Designing a minibinder against immunity protein Imm1

A tyrosine sits in a short loop of the immunity protein Imm1, offering a partner both an aromatic ring to lean on and a hydroxyl to hydrogen-bond with. That loop and the nearby helices were the target for a 67-residue minibinder. All structures and binding effects here were computed with a model, and none was measured.

Target sequence: MTFRSKETLDAWIEEFQQFGYPLVVKVIPQDGSLGRDTGLVGITMMNAQTVTYIEPDVPGGNTWRITFESRDTDLRLGAGGALALSTELAMVSALCAFLETKSHAFVGEDPADADELRPD

Starting binder sequence: SEEEQRRAIAEQLARYVANRARLTGKRAELLEAAGDDGEARRRIRAEYDPHIEIYGRLIENRIAFLQ

Folding the sequences together gives this model.
């Protein structure tokens, strides 16, 4: 089980951004309790006003999941807007896959190295 | 205006074409340096191919808007 710091996630996002996508991504601080990372990968979707973020499927896991939170109102798009959204989703998918690749290669902060997770 | 929208779309298209060319060039450079190292070549293709494909779709998307 791998625990990632916000600083580690910031570095991964900086590396990803070198691919040049016009995707707005930010690592949001979060509590690391229960083996969670101390960062959350937030995405500002330009073609869907929906709170969107990427996080591991399970705390510290190597499989990442994209969450599109429920909406208060319908999303209504014309054909061009739908095409733009599909392109944006492709970029988000690339980011999720990138995070999975980095996670599989990562030798990092093990929760067992932290006092709060010591078995007694 | 429609003119401003088309100009903005044309600028996006130009950026996507340039980015795809840059990534394609970097991929080729790294593959040449890797030579016969099959593992290295596999890593390079896995790292770059998805992004090059996505930029291709971005380009197609912008061309569709200009038509």
């Amino acid at each position: 089980m791998t625990f990632r710091s916000k600083e580690t996630l910031d570095a991964w996002i900086e590396e990803f951004q070198q691919f040049g996508y016009p995707l707005v991504v930010k690592v949001i601080p979060q509590d690391g309790s229960l083996g969670r990372d101390t960062g959350l990968v937030g995405i500002t979707m330009m073609n869907a006003q929906t709170v969107t973020y990427i996080e591991p499927d399970v705390p510290g896991g190597n499989t990442w999941r994209i969450t599109f939170e429920s909406r208060d109102t319908d999303l209504r798009l014309g054909a061009g807007g739908a095409l733009a959204l599909s392109t944006e989703l492709a970029m988000v998918s690339a980011l999720c896959a990138f995070l999975e690749t980095k996670s599989h290669a990562f030798v990092g902060e093990d929760p067992a190295d932290a006092d709060e997770l010591r078995p007694d | 205006s429609e003119e401003e929208q088309r100009r903005a779309i044309a600028e996006q298209l130009a950026r996507y074409v340039a980015n795809r060319a840059r990534l394609t060039g970097k991929r080729a450079e790294l593959l040449e340096a890797a030579g016969d190292d099959g593992e290295a070549r596999r890593r390079i293709r896995a790292e770059y191919d998805p992004h090059i494909e996505i930029y291709g779709r971005l380009i197609e998307n912008r061309i569709a808007f200009l038509q």

The tyrosine is the target's Tyr21. At the start, His51, Ile54 and Tyr55 on the binder's second helix gathered around it, while Leu58 and Phe65 reached target Thr87 and Gly80. From the first helix, Leu23 rested on target Phe19 and Arg22 hydrogen-bonded to the backbone of target Gln18. Each trial applied script-chosen mutations to the running best binder.

Trial 1 combined R22Y, H51F and N61L, and was predicted to weaken binding. Binder His51 had hydrogen-bonded to target Tyr21, which phenylalanine cannot do. Arg22 had bonded to the target backbone, whereas Asn61 had only grazed target Leu83. The variant could not be placed reliably, so lost hydrogen bonding is only a plausible cause.

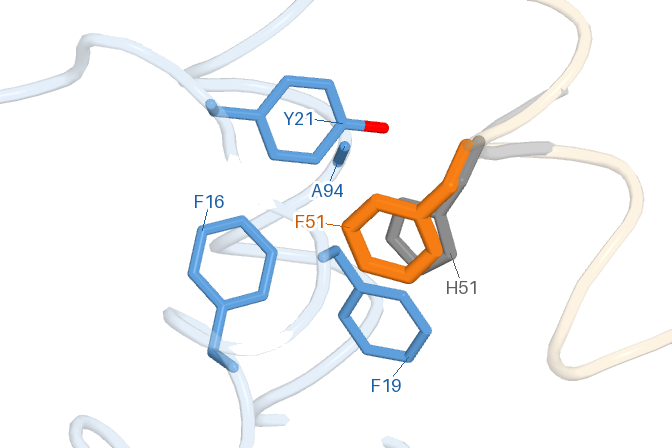
H51F laid onto the earlier design's pose, with the old side chain in gray, the new one in orange, and target Phe16, Phe19, Tyr21 and Ala94 in blue. Dashes in these pictures mark polar contacts in a single prediction; the description keeps to bonds found in a majority of the models.

Trial 2 made V17K, I54N and L58M, and predicted affinity increased greatly. Binder Ile54 had packed against target Tyr21 and Ala94. Asn54 instead hydrogen-bonded to Tyr21 and the backbone of target Ala90, bridging loop and helix with an amide that can both donate and accept. Met58 kept leucine's contact with target Thr87, and position 17 had no lasting contact before or after. Elsewhere, binder Asn19 gained a hydrogen bond to the backbone of target Gly20. The bridge is an attractive explanation, though it was not tested alone. All three mutations were carried forward.

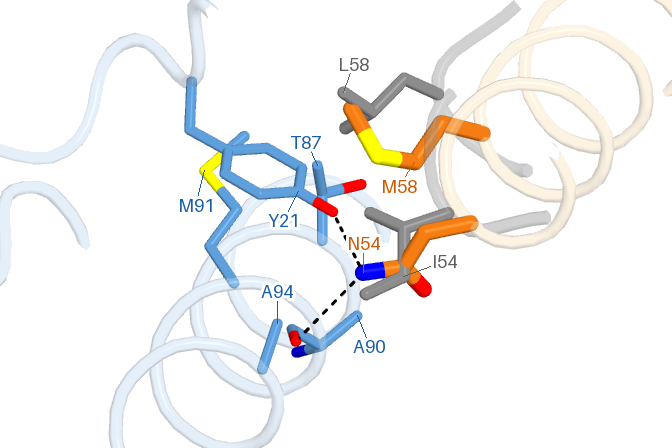
I54N and L58M beside target Tyr21, Thr87, Ala90, Met91 and Ala94.

Trial 3, with L23T, H51I and N54L, came out far behind in the prediction. Neither isoleucine nor leucine can reproduce the hydrogen bonds that binder His51 and Asn54 had made to target Tyr21, and threonine offers less nonpolar surface for target Phe19. These losses may explain the result, though no dependable pose emerged.

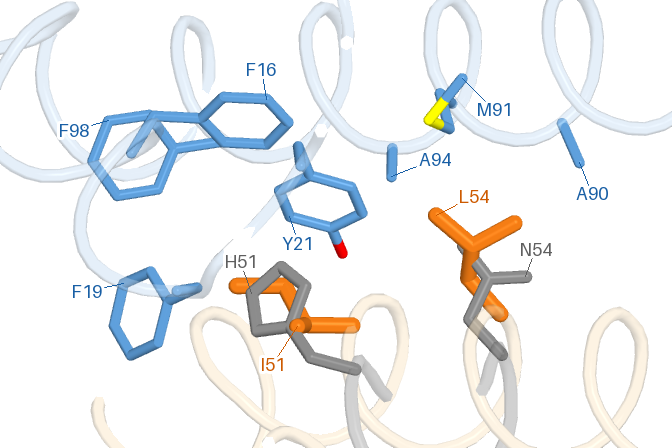
H51I and N54L near target Phe19, Tyr21, Ala90 and Ala94.

Trial 4 paired Y55L with F65D and was expected to give a much weaker binder. Binder Tyr55 had lain against target Tyr21 and hydrogen-bonded to the backbone from Phe19 to Tyr21, a job for which leucine lacks the hydroxyl. Binder Phe65 had covered target Ala79, Gly80 and Leu83, a nonpolar patch that probably suits a carboxylate poorly. The new arrangement was uncertain, and either mutation could have been responsible.

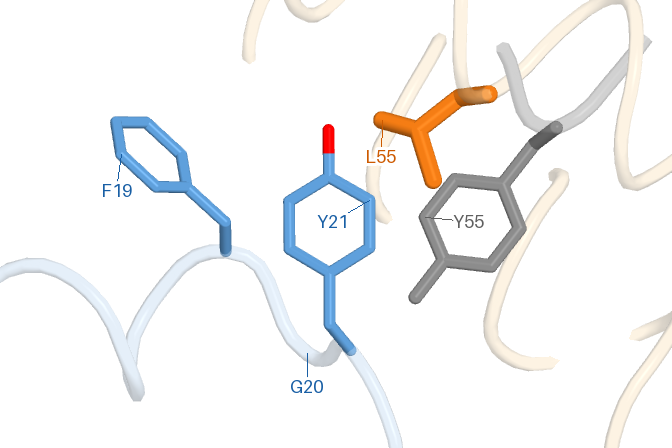
Y55L beside target Phe19, Gly20 and Tyr21.

Trial 5 introduced R22G, L23W and F65M, and predicted affinity decreased sharply. Glycine removed the side chain that had bonded to target Gln18, and it also tends to loosen helices. Tryptophan may have crowded target Phe19, while methionine gave up the flat ring at position 65. Without a trustworthy structure, these remained possibilities.

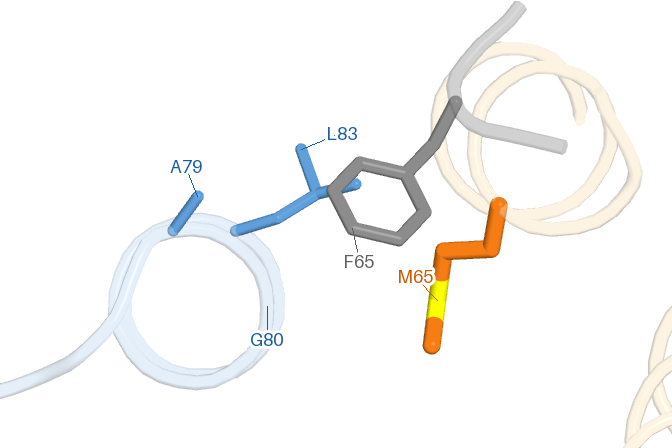
F65M near target Ala79, Gly80 and Leu83.

Trial 6 tried E47Q with F65M and was inferior by the score. Binder Glu47 had packed against target Phe19 while sitting near the similarly charged target Glu15. Gln47 removed that charge but only brushed Phe19. Met65 likewise just skimmed target Gly80 and Leu83. Thinner packing at both places seems to have outweighed any relief from repulsion.

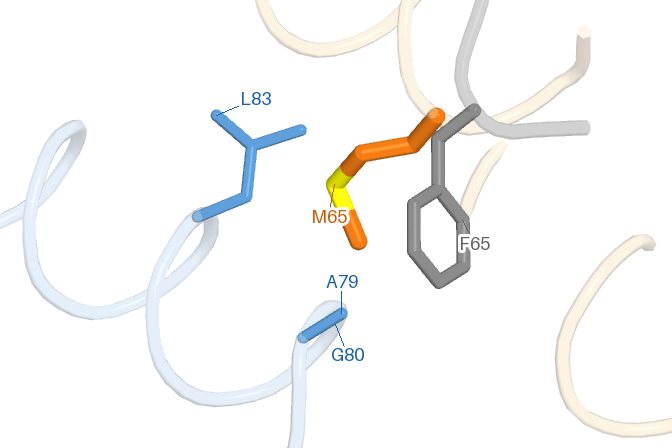
F65M with target Ala79, Gly80 and Leu83.

Trial 7 made H51F and N54L, which were predicted to weaken binding greatly. Both replacements are fairly close in shape to the originals, but neither side chain can hydrogen-bond to target Tyr21, and leucine also forfeits the link to target Ala90. Although the pose was unresolved, the result suggested that filling this space with hydrocarbon was not enough.

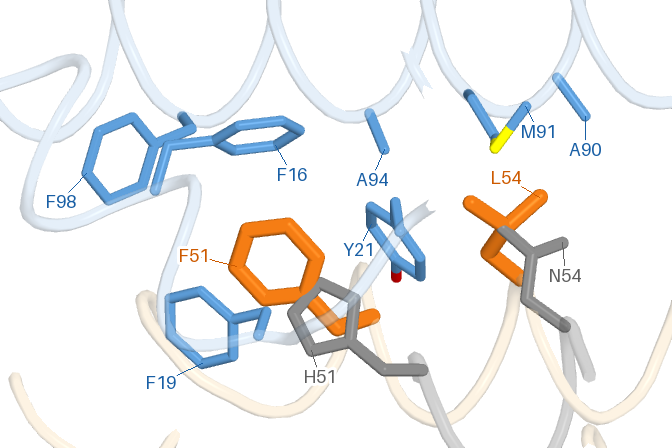
H51F and N54L among target Phe16, Phe19, Tyr21, Ala90 and Ala94.

Trial 8 brought together R22K, L23F and N54M, and fell far behind in the prediction. Binder His51 remained, but methionine could not supply the Asn54 bridge between target Tyr21 and Ala90. The shorter lysine and bulkier phenylalanine may also have disturbed contacts with target Gln18 and Phe19. The model settled on no clear placement that could distinguish these causes.

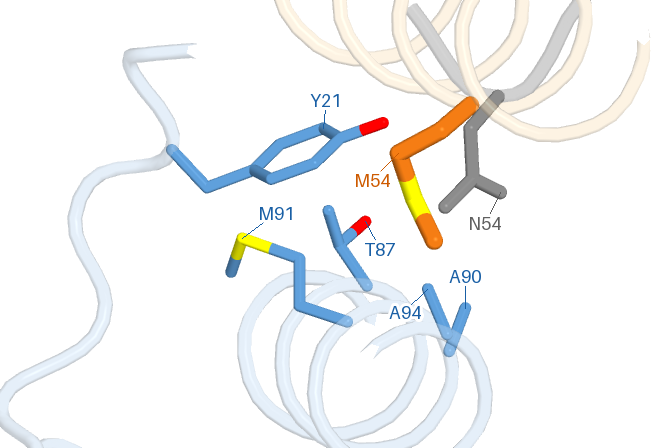
N54M beside target Tyr21, Thr87, Ala90, Met91 and Ala94.

In trial 9, L23T and H51T decreased predicted affinity substantially. Yet both threonines still touched target Phe19, Thr51 kept the packing and hydrogen bond with target Tyr21, and binder Arg22 gained a bond to the Phe19 backbone. The contacts did not explain the drop, though smaller, branched side chains might bury less surface or support the helices less well.

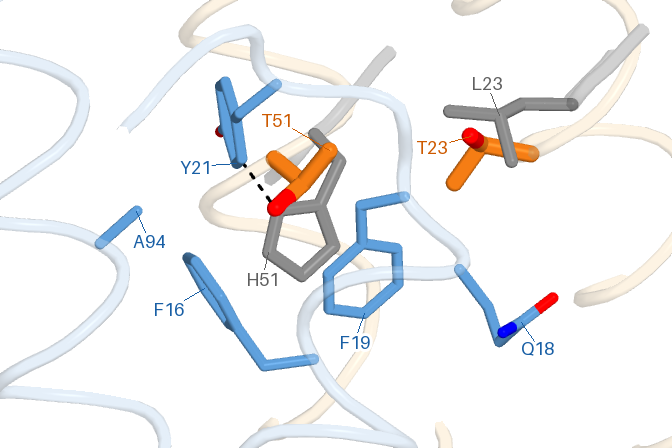
H51T and L23T near target Phe16, Gln18, Phe19 and Tyr21.

Trial 10 combined E47D and M58P and was expected to yield a weaker binder. The shorter Asp47 kept the negative charge and scarcely reached target Phe19. Pro58 still met target Thr87, but binder Asn54 lost its bond to the backbone of target Ala90. A proline one turn from Asn54 could have distorted the helix enough to cause that.

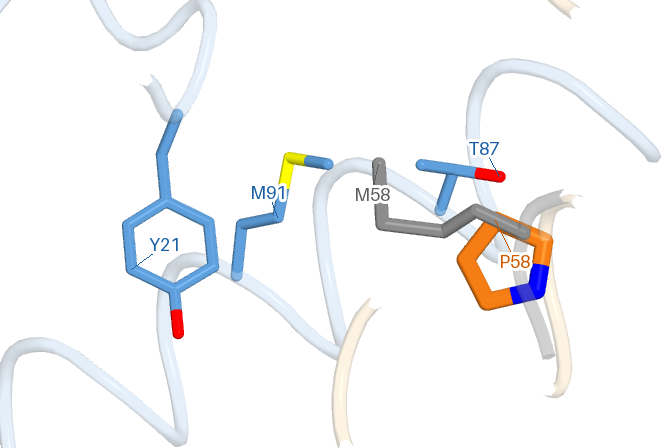
M58P beside target Tyr21, Thr87 and Met91.

Trial 11, carrying Y16D and H51Y, was far inferior by the score. Binder Tyr16 had rested on target Pro22 and Thr87, surfaces that a small, charged aspartate would probably cover poorly. Tyrosine at 51 can hydrogen-bond, but may be too long to meet target Tyr21 as histidine had. There was no reliable pose in which to check this.

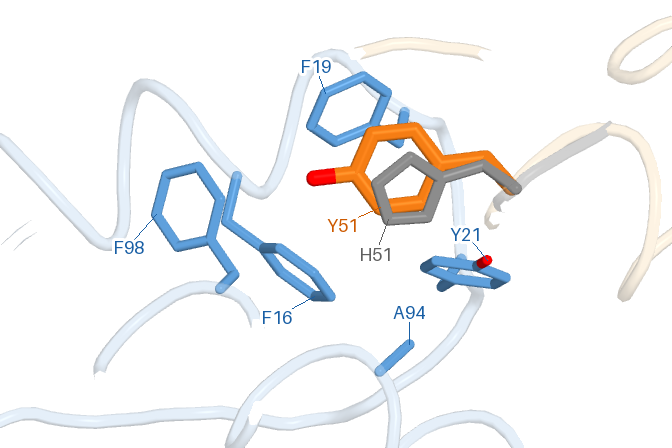
H51Y laid onto the earlier design's pose, near target Phe16, Phe19, Tyr21, Ala94 and Phe98.

Trial 12 introduced L23E and H51M, and predicted affinity decreased steeply. Glutamate put a charge where leucine had met the ring of target Phe19, and methionine lacked the ring nitrogens with which His51 could bond to target Tyr21. Both look like chemical mismatches, although the variant's own contacts could not be established.

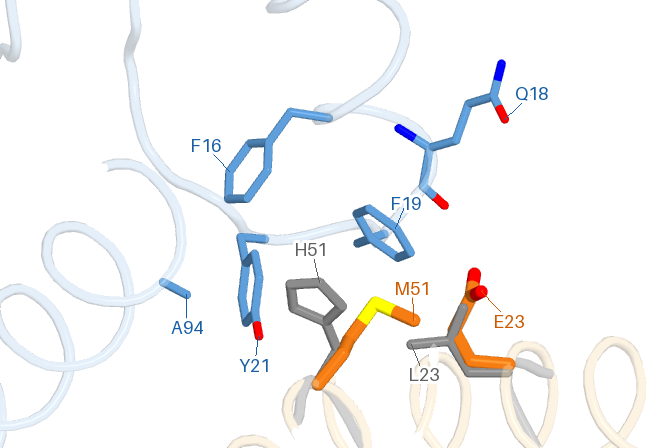
H51M and L23E laid onto the earlier design's pose, near target Phe16, Gln18, Phe19 and Tyr21.

Trial 13 made L13A and E47H, which were predicted to strengthen binding greatly. His47 packed against both target Glu15 and Phe19, so a like-charge encounter gave way to a contact. Unlike glutamine earlier, histidine shed the negative charge while holding on to Phe19, which may explain the gain even as binder Tyr48 slipped off that ring. Position 13 had no persistent target contact, but an indirect contribution could not be excluded. Both mutations joined the running best.

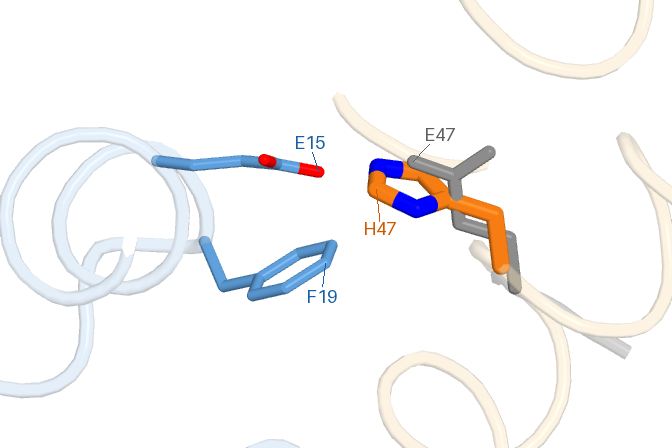
E47H beside target Glu15 and Phe19.

Trial 14 paired Y16F with D49T and came out ahead in the prediction. Binder Phe16 sat on target Pro22 and Thr87 as tyrosine had, suggesting that the hydroxyl was dispensable. Position 49 had no regular contact in either form. Meanwhile, binder Tyr48 returned to target Phe19 and Met58 picked up target Ala90. A subtly closer fit may have helped, though neither mutation could be credited alone. Both were kept.

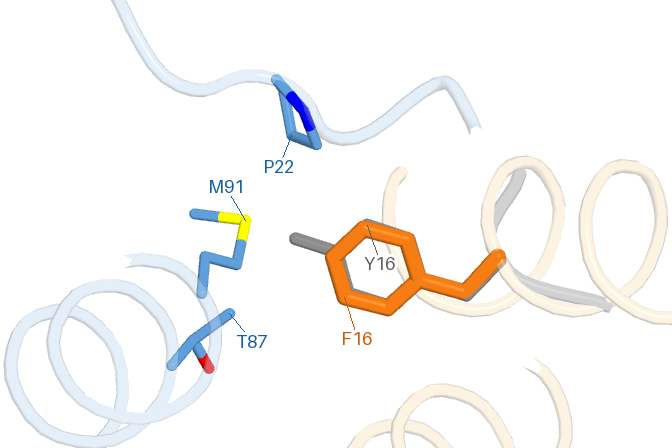
Y16F near target Pro22, Thr87 and Met91.

Trial 15 tested Q5E, L30E and E60S, and predicted affinity was essentially unchanged. Binder position 5 only grazed target Gly80 and Gly81 with either side chain, and positions 30 and 60 stayed out of steady contact, which probably explains the tolerance. Binder Tyr48 again left target Phe19 without evident cost. The running best stayed as it was.

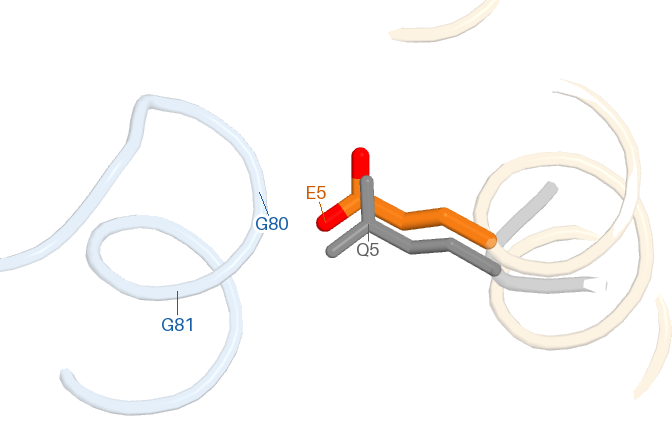
Q5E near target Gly80 and Gly81.

Trial 16, with I9W and M58H, was expected to produce a far weaker binder. Trp9 lay against target Gly80, where Ile9 had met Leu83. His58 retained target Thr87 but lost methionine's contacts with Tyr21 and Ala90, and binder Asn54 lost its bond to Ala90. New packing, of binder Phe16 on target Met91 and Asn54 on Tyr21, did not compensate. The rigid rings may have fitted less well than the aliphatic chains they replaced.

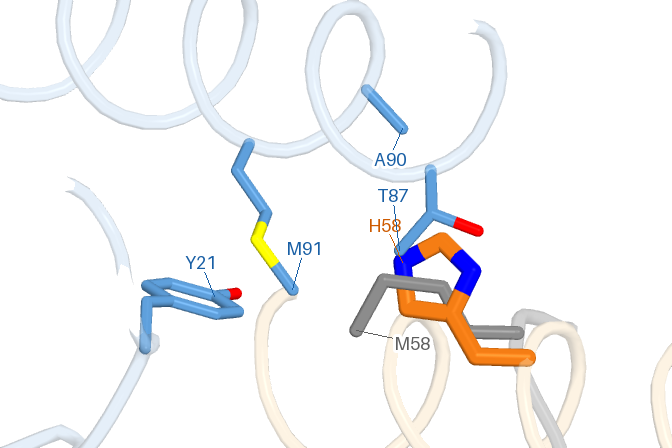
M58H beside target Tyr21, Thr87, Ala90 and Met91.

Trial 17 combined Q5E and A14G and came out about level in the prediction. Glu5 again just brushed target Gly80 and Gly81, and binder position 14 had no stable contact as alanine or glycine. With so little altered at the interface, a neutral result made sense. Neither mutation was retained.

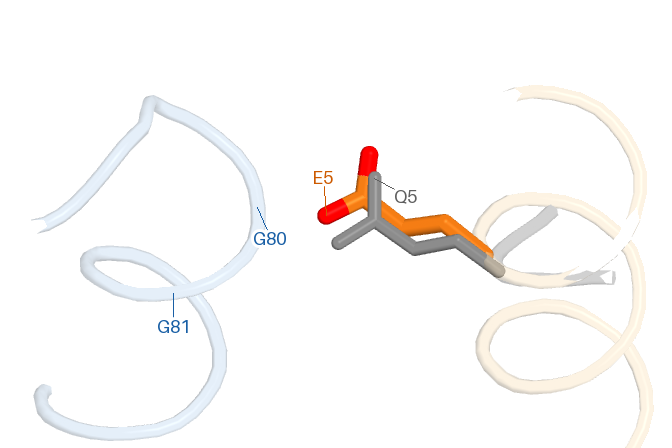
Q5E with target Gly80 and Gly81.

Trial 18 made A14G and G25R, leaving predicted binding about the same. Neither position engaged the target consistently. Binder Arg22 gained a hydrogen bond to the backbone of target Phe19, while binder Arg62 lost its packing on target Leu83. These shifts were perhaps minor or offsetting, and the running best stood.

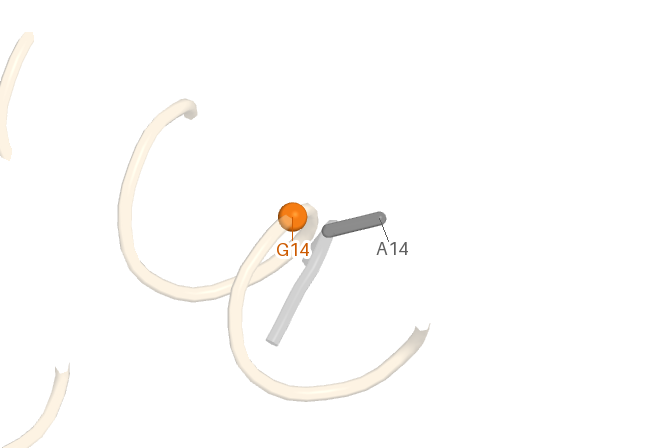
A14G, with no target residue close enough to be drawn.

The overall best was the design from trial 14, carrying L13A, Y16F, V17K, E47H, D49T, I54N and L58M. It was predicted to bind far more strongly than the starting design, and its interface was modelled with confidence.

Final binder sequence: SEEEQRRAIAEQAARFKANRARLTGKRAELLEAAGDDGEARRRIRAHYTPHIENYGRMIENRIAFLQ

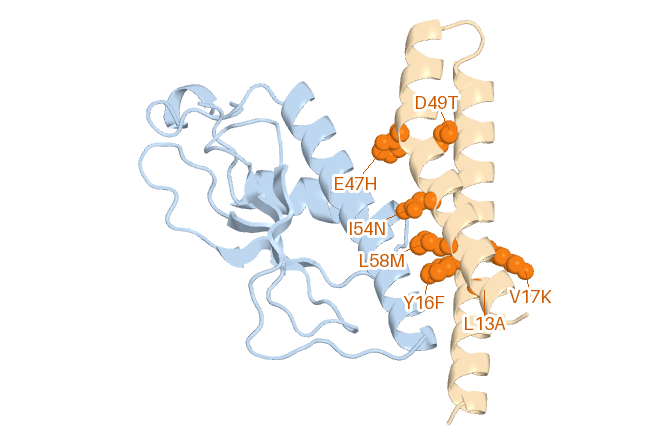
The whole final complex, with the target in pale blue, the binder in pale orange and the side chains that differ from the start as orange spheres.

The predictions favored a binder that met the target's Tyr21 loop with well-placed polar groups. Binder His51 and Asn54 hydrogen-bonded to the tyrosine, Asn54 also reached the backbone of target Ala90, and binder Asn19, Arg22 and Tyr55 bonded to the target backbone between Gln18 and Tyr21. Around this center, the preference was for packing: Leu23, His47 and Tyr48 on target Phe19, an aromatic ring at 16 over target Pro22 and Thr87, and a flexible Met58 spanning target Tyr21, Thr87 and Ala90. Farther along, binder Ile9, Arg62 and Phe65 covered target Leu83, with Arg62 also bonding to Thr87.

The predictions argued against a negative charge at binder position 47 near target Glu15, hydrophobic residues at 54, proline or histidine at 58, and loss of the rings at 55 and 65. Every variant that replaced His51 also fell behind, even with another polar residue. Because mutations always came in groups, these preferences are inferences, but together they favored keeping the hydrogen bonds around target Tyr21 and surrounding them with snug, largely uncharged packing.